A nanobody against a cyanobacterial GIY-YIG nuclease family protein

A threonine on a helix near the N-terminus sat at the centre of this site, flanked by leucines, lysines and aspartates. The target was a GIY-YIG nuclease family protein from Cyanobacteriota, possibly a single domain of it, and the binder was a nanobody. All structures and binding outcomes here came from prediction, not measurement.

Target sequence: MSADALLKWKTQILDYQQRVRETKPVQQATLFDIAPNHCDPDRIDPFTLHLQPMAFYRMPDDFGQAALYFVIDSAASLLLYIGETCRSNKRWRGTHGCKDYISSYQDLHYRYQIETAVNIGFWWDAPVERRARQALELSLIQKWRSPFNKENWSRWGQPFK

Starting nanobody: QVQLQESGGGLVQAGGSLRLSCAASGSTFSINIMGWYRQAPGKLRELVAAISRFGYTIYADSVKGRFTISRDNAKNTVYLQMNSLKAEDTAVYYCNAMILRGGKWYDYWGQGTQVTVSS

Computed backbone of the complex, before any changes:
């Protein structure tokens, strides 16, 4: 991928995600009620999460039974990938599903001397029930059109091809 | 229709500086990407630098550290500060605007401005 192709690719996704960030969800009753519905994708703002470096992050030993996670280039405010995990998933190996795309992304930014800061954030209030959590994950993938999730490749193409 | 007007070209001694400007008219929104390309006699047009409306910049390897691109989003104006100019920087410099509409990219080009670097 050439430098100008990378700039076009980033700019079109950022144009979309900025519009998502500028759109206010209709959540009037929830502000007056008790707890927000954790199955509501409009209650999760990935850009307010505590971020840890993608190369090094810590999972709490006993904290959180289920999470959504968000891979963000914080230098660009670009949401790259959305995933889910839970404590009962003994096969979870971190962000393995997007690892190659993250590596290619970082290599391109290094090659062209473009600032990047790939980080991960966790939402520990995810549904414990797997189908509900995966439905929420899909809703967030569709809302944000994160480019490393294959569900969005009909929109953006496969990354770096 | 977007129209691009370049200014700031001319003759300069090697090691000198020039500042190019390009104003876009005919657009009511911030242009997605603006940039500069150059073409020397007998050569293909090449990217010099580009900047997105979000401030992301790219540079050709031959100009990194010497040239700086910037923009004013409200004015749809792009600037190229060219320092430590060399004879090989001699070319016609073209302003470029790239607009994303309906999922497709459209390119608009200025008329070009001559930059000549004498030894």
């Amino acid at each position: 991928m050439s430098a100008d192709a990378l700039l076009k690719w980033k700019t079109q996704i950022l144009d979309y995600q900025q519009r998502v960030r500028e759109t206010k969800p209709v959540q009037q009753a929830t502000l007056f009620d008790i707890a927000p519905n954790h199955c509501d994708p409009d209650r999760i703002d990935p850009f307010t999460l505590h971020l840890q470096p993608m190369a090094f992050y810590r999972m709490p030993d006993d904290f959180g039974q289920a999470a959504l996670y968000f891979v963000i280039d914080s230098a660009a405010s670009l949401l790259l990938y959305i995933g889910e995990t839970c404590r009962s998933n003994k096969r979870w190996r971190g962000t393995h599903g997007c690892k190659d795309y993250i590596s290619s992304y970082q290599d391109l930014h290094y090659r062209y001397q473009i600032e990047t800061a790939v980080n991960i954030g966790f939402w520990w209030d995810a549904p414990v029930e797997r189908r509900a959590r995966q439905a929420l994950e899909l809703s967030l993938i569709q809302k944000w059109r994160s480019p490393f999730n294959k569900e969005n490749w009909s929109r953006w193409g496969q990354p770096f091809k | 229709q977007v129209q691009l007007q370049e200014s700031g070209g001319g003759l300069v001694q090697a090691g000198g500086s020039l500042r190019l400007s390009c104003a876009a008219s005919g657009s009511t929104f911030s242009i997605n990407i603006m940039g500069w390309y150059r073409q020397a006699p007998g050569k293909l047009r090449e990217l010099v630098a580009a900047i997105s409306r979000f401030g992301y910049t790219i540079y050709a390897d031959s100009v990194k550290g010497r040239f700086t691109i910037s923009r004013d989003n409200a004015k749809n104006t792009v600037y190229l500060q060219m320092n430590s100019l060399k004879a090989e920087d001699t070319a016609v410099y073209y302003c470029n605007a790239m607009i994303l509409r309906g999922g497709k990219w459209y390119d608009y080009w200025g008329q070009g401005t001559q930059v000549t670097v004498s030894s």

Numbering runs sequentially along each chain, without an antibody scheme. Each variant carried one substitution in the binder and was compared with the incumbent, the best design up to that point.

When introduced into the starting binder, I33P was predicted to impair binding severely. I33, in CDR1, had rested against the target's L7, K8 and T11, but with proline no reliable complex emerged. Proline offers less reach and constrains the backbone, and either could have mattered.

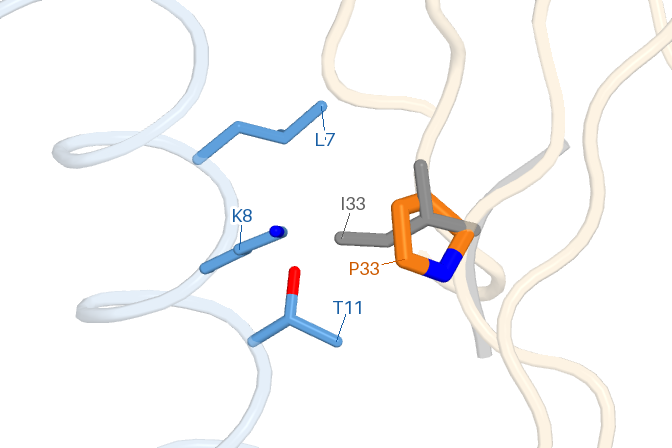
I33P laid onto the earlier pose beside L7, K8 and T11, with the old side chain gray, the new one orange and target residues blue. Dashes in these pictures mark polar contacts in a single prediction; a bond that most other predictions lack is treated as absent in the text.

T57I, in CDR2, was likely a major setback. The threonine had only grazed the target's I114, yet replacing its hydroxyl with hydrocarbon left the placement of the binder uncertain. So faint a contact did not explain the loss.

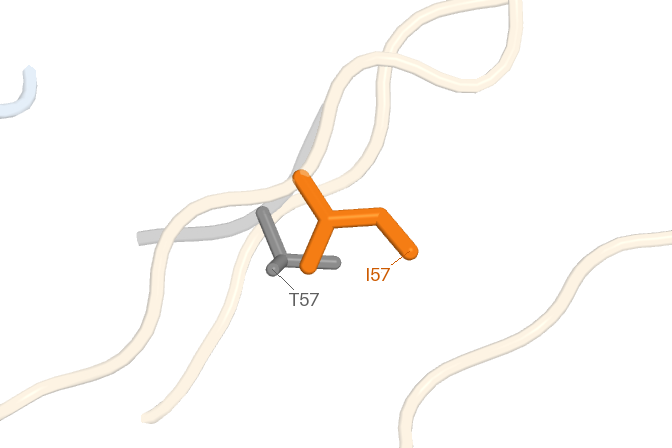
T57I, with no target residue near enough to draw.

For I33V, the predicted binding outlook was strongly negative. Valine kept the branching of isoleucine but lacked one carbon, and the model no longer settled on a pose. Filling the space beside the target's L7, K8 and T11 apparently required that extra length.

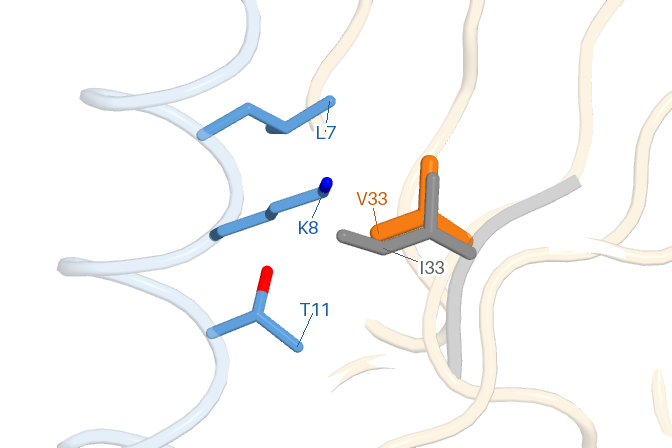
I33V with the target's L7, K8 and T11.

In CDR2, F54Y was predicted to weaken binding sharply. The phenyl ring had lain across the target's T11, L14, D15 and Q18, and no dependable pose survived the addition of a hydroxyl. There may have been no room for a larger, more polar tip.

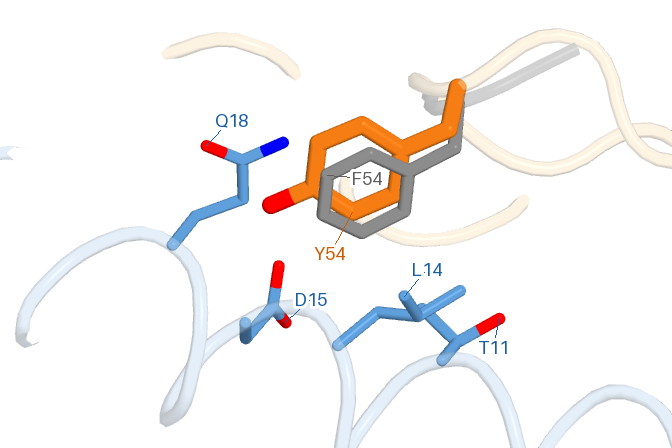
F54Y on the earlier pose, with the target's T11, L14, D15 and Q18.

F54S was likely a serious step backward. Serine is too short to cover the same stretch of helix, and the complex became uncertain. Together with tyrosine, this suggested that the ring supplied a closely fitted nonpolar surface.

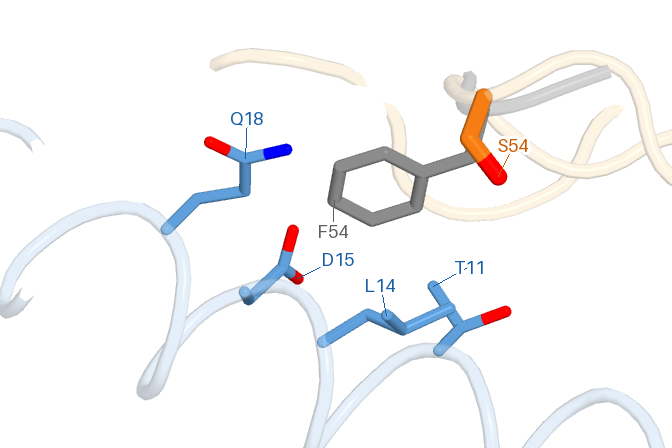
F54S on the earlier pose, with the target's T11, L14, D15 and Q18.

The outlook for N32K, in CDR1, was positive in the prediction, and this variant became the incumbent. Asparagine had hydrogen-bonded to the target's D15, whereas lysine lay against it and formed a salt bridge. Pairing opposite charges probably outweighed any repulsion from the target's nearby R19.

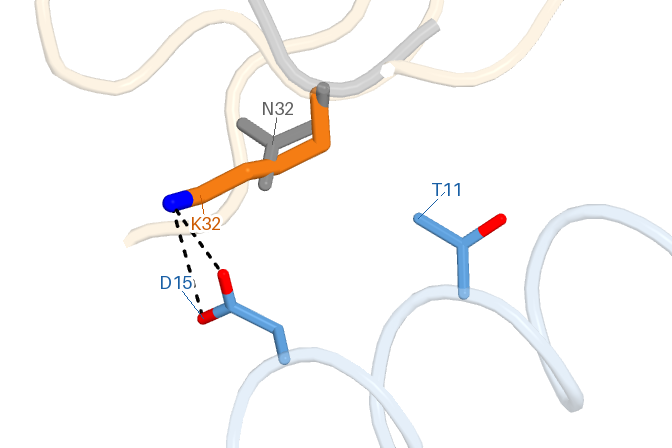
N32K with the target's T11 and D15.

Introducing L100Y into CDR3 greatly impaired predicted binding. Leucine had leaned on the target's Q12, while tyrosine yielded no credible pose. Its long, rigid side chain may have fitted poorly where leucine had sat.

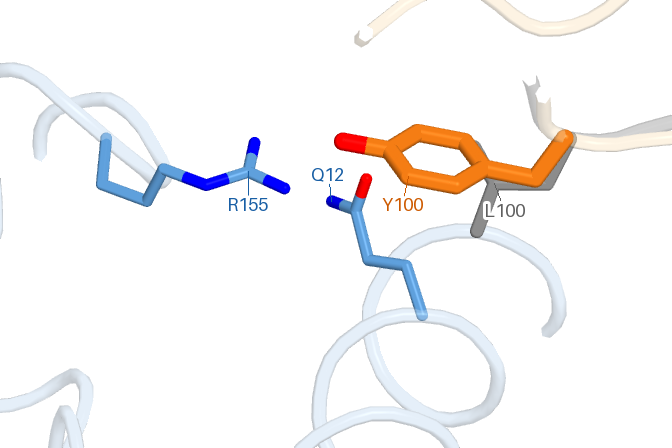
L100Y on the earlier pose, with the target's Q12 and R155.

F54M was likely a large setback. In this incumbent the phenylalanine covered the target's T11, L14 and D15, and methionine gave no trustworthy complex. A flexible nonpolar chain seemed a poor replacement for a flat ring.

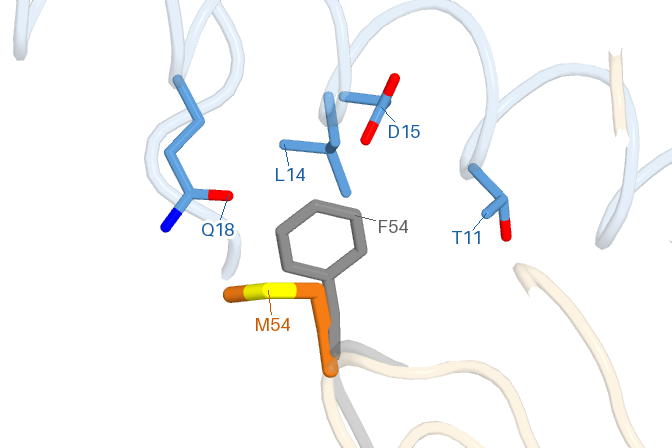
F54M on the earlier pose, with the target's T11, L14, D15 and Q18.

For I58T, in CDR2, the computed outlook was very poor. Isoleucine had covered the target's A3, D4 and L7 at the start of the helix, and with threonine the pose was unresolved. A shorter, more polar side chain presumably surrendered useful hydrophobic packing.

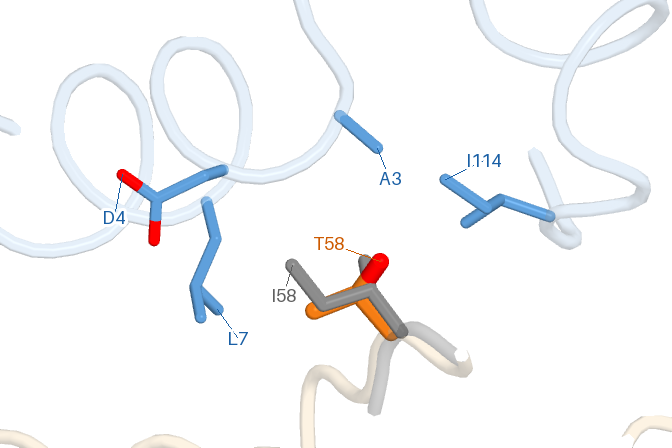
I58T with the target's A3, D4, L7 and I114.

Placed in CDR2, S52G was predicted to damage binding badly. Serine had touched the target's T11, and without a side chain there the binder found no convincing position. Glycine may have left a gap or loosened the loop.

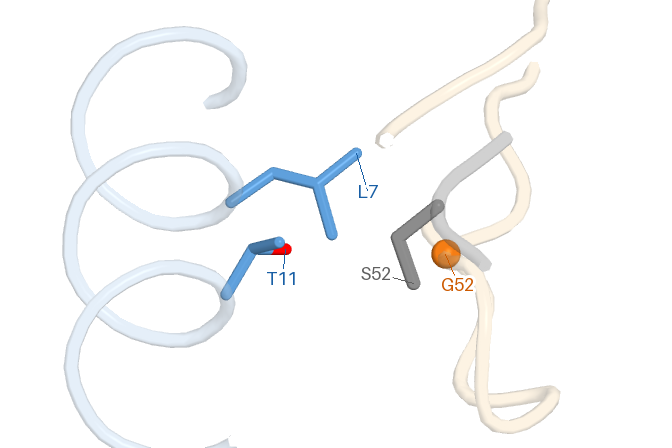
S52G with the target's L7 and T11.

F29S, in CDR1, was likely a large improvement, and it joined N32K in the incumbent. Neither phenylalanine nor serine made lasting contact with the target, so contacts could not account for the gain. An indirect effect on the shape of CDR1 was one possibility.

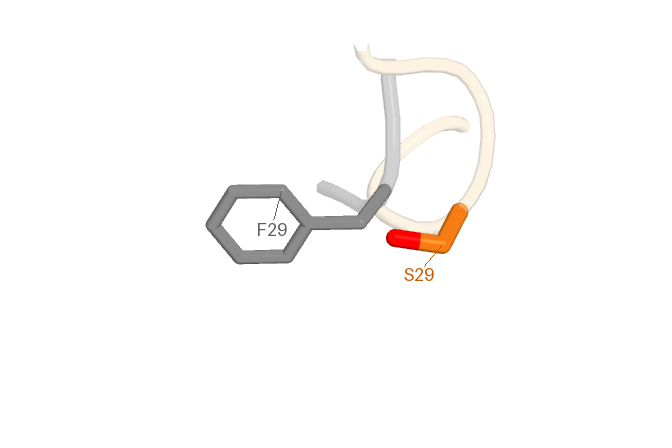
F29S, with no target residue near enough to draw.

The predicted outlook for I33Q was decidedly negative. Glutamine put a polar amide where isoleucine had met the target's L7, K8 and T11, and no reliable pose remained. As with proline and valine, the likely problem was losing a well-fitted hydrocarbon surface.

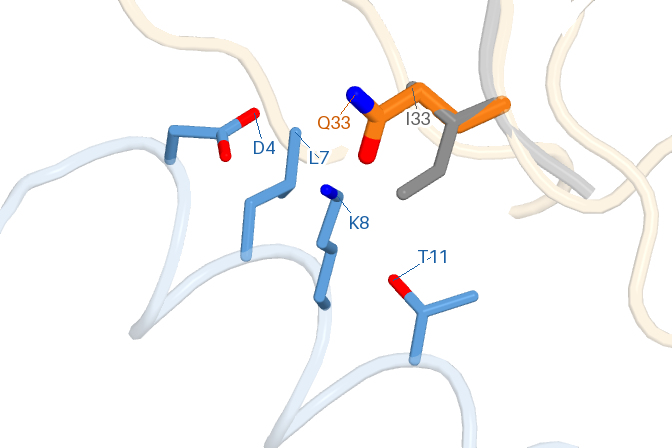
I33Q on the earlier pose, with the target's D4, L7, K8 and T11.

Introduced again, now alongside S29, F54M was still predicted to impair binding severely. Giving up the ring over the target's T11, L14 and D15 once more left the complex uncertain. The gain in CDR1 evidently did not make the phenylalanine dispensable.

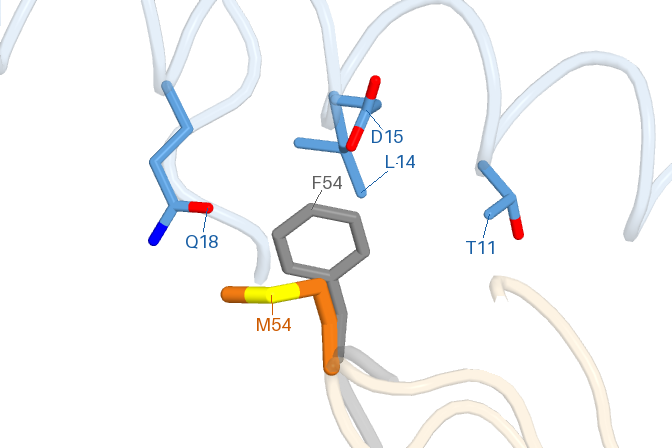
F54M in the S29 background, laid onto the earlier pose with the target's T11, L14, D15 and Q18.

The reversion K32N was likely a major setback. It removed the charge that had paired with the target's D15, and no firm pose emerged. This supported a role for the salt bridge, although it did not explain why asparagine had allowed a pose in the starting design.

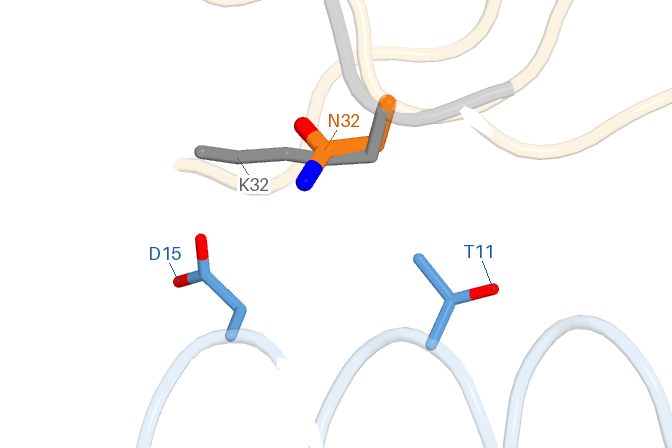
K32N with the target's T11 and D15.

For W105E, in CDR3, the modelled outlook was strongly unfavorable. Tryptophan had spread over the target's K8, T11 and Q12, whereas glutamate left the binder without a clear placement. Any attraction to K8 apparently could not replace the broad indole surface.

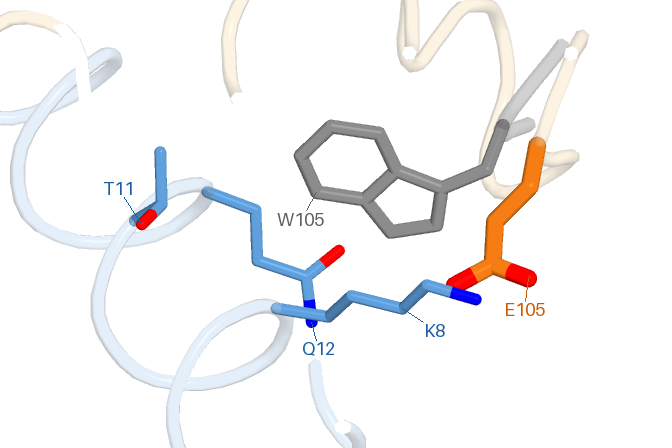
W105E with the target's K8, T11 and Q12.

In CDR2, Y56L was predicted to improve binding, and it was carried forward. Tyrosine had contacted the target's K10, L14, A76 and I114 and hydrogen-bonded to the backbone of A75 and A76. Leucine kept K10 and L14, gave up the rest and reached L7.

Elsewhere, the binder's S52 lost contact with L7, and its framework residue K64 gained a hydrogen bond to the backbone of the target's Y112. A compact nonpolar side chain may have suited the helix's leucines better and let the binder settle a little differently.

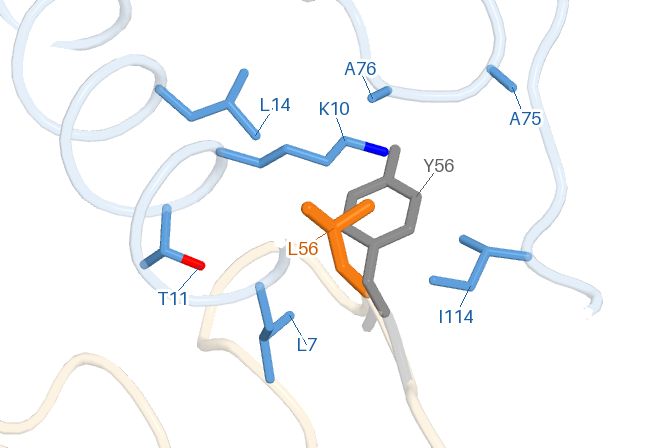
Y56L with the target's L7, K10, T11, L14, A75, A76 and I114.

S52D was likely a wash, so the incumbent kept serine. Aspartate retained the contact with the target's T11, added a hydrogen bond to it and touched L7, but the binder's F54 lost its own contact with T11. These changes may have cancelled out.

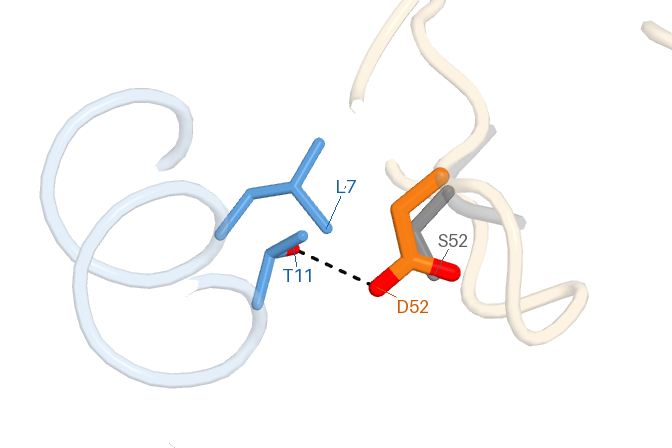
S52D with the target's L7 and T11.

The predicted outlook for I33L was negative, though less so than for the other substitutions there. Leucine still met the target's L7, K8 and T11, so the contacts alone did not explain the decline. With equal size but different branching, it probably fitted less snugly.

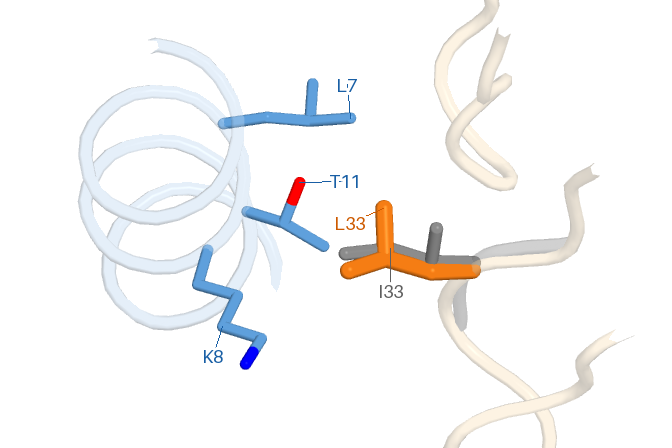
I33L with the target's L7, K8 and T11.

The best design overall combined F29S, N32K and Y56L. It was predicted to bind far better than the starting nanobody, and its interface was modelled with confidence.

Final nanobody: QVQLQESGGGLVQAGGSLRLSCAASGSTSSIKIMGWYRQAPGKLRELVAAISRFGLTIYADSVKGRFTISRDNAKNTVYLQMNSLKAEDTAVYYCNAMILRGGKWYDYWGQGTQVTVSS

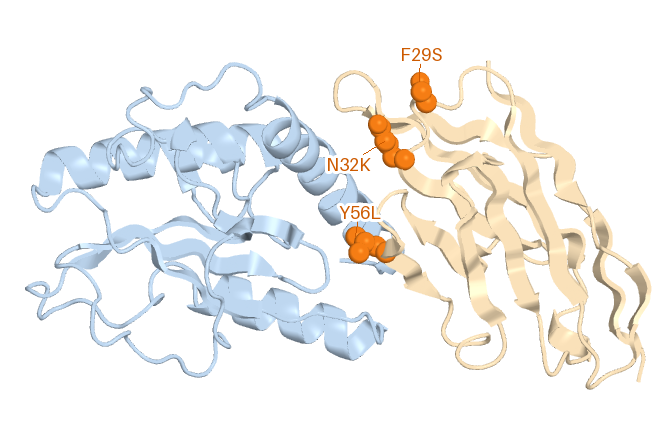
The final complex, with the target pale blue, the binder pale orange and the side chains changed by F29S, N32K and Y56L as orange spheres.

The predictions favored a binder that covered the target helix from A3 to Q18 with closely fitted, mostly nonpolar side chains. The binder's I33 and W105 covered the target's K8 and T11, with I33 also reaching L7, while F54 lay over T11, L14, D15 and Q18. Isoleucine was preferred to threonine at binder position 58, and leucine to tyrosine at both 56 and 100.

They also favored lysine at binder position 32, opposite the target's D15, and a small polar side chain, serine or aspartate, at 52 beside T11. At the margins, serine at 29 and threonine at 57 were preferred for reasons the contacts did not reveal. The changes to avoid were glycine at 52, loss of the charge at 32 or the ring at 105, and even conservative replacements of I33 and F54, where exact shape appeared to matter as much as hydrophobicity.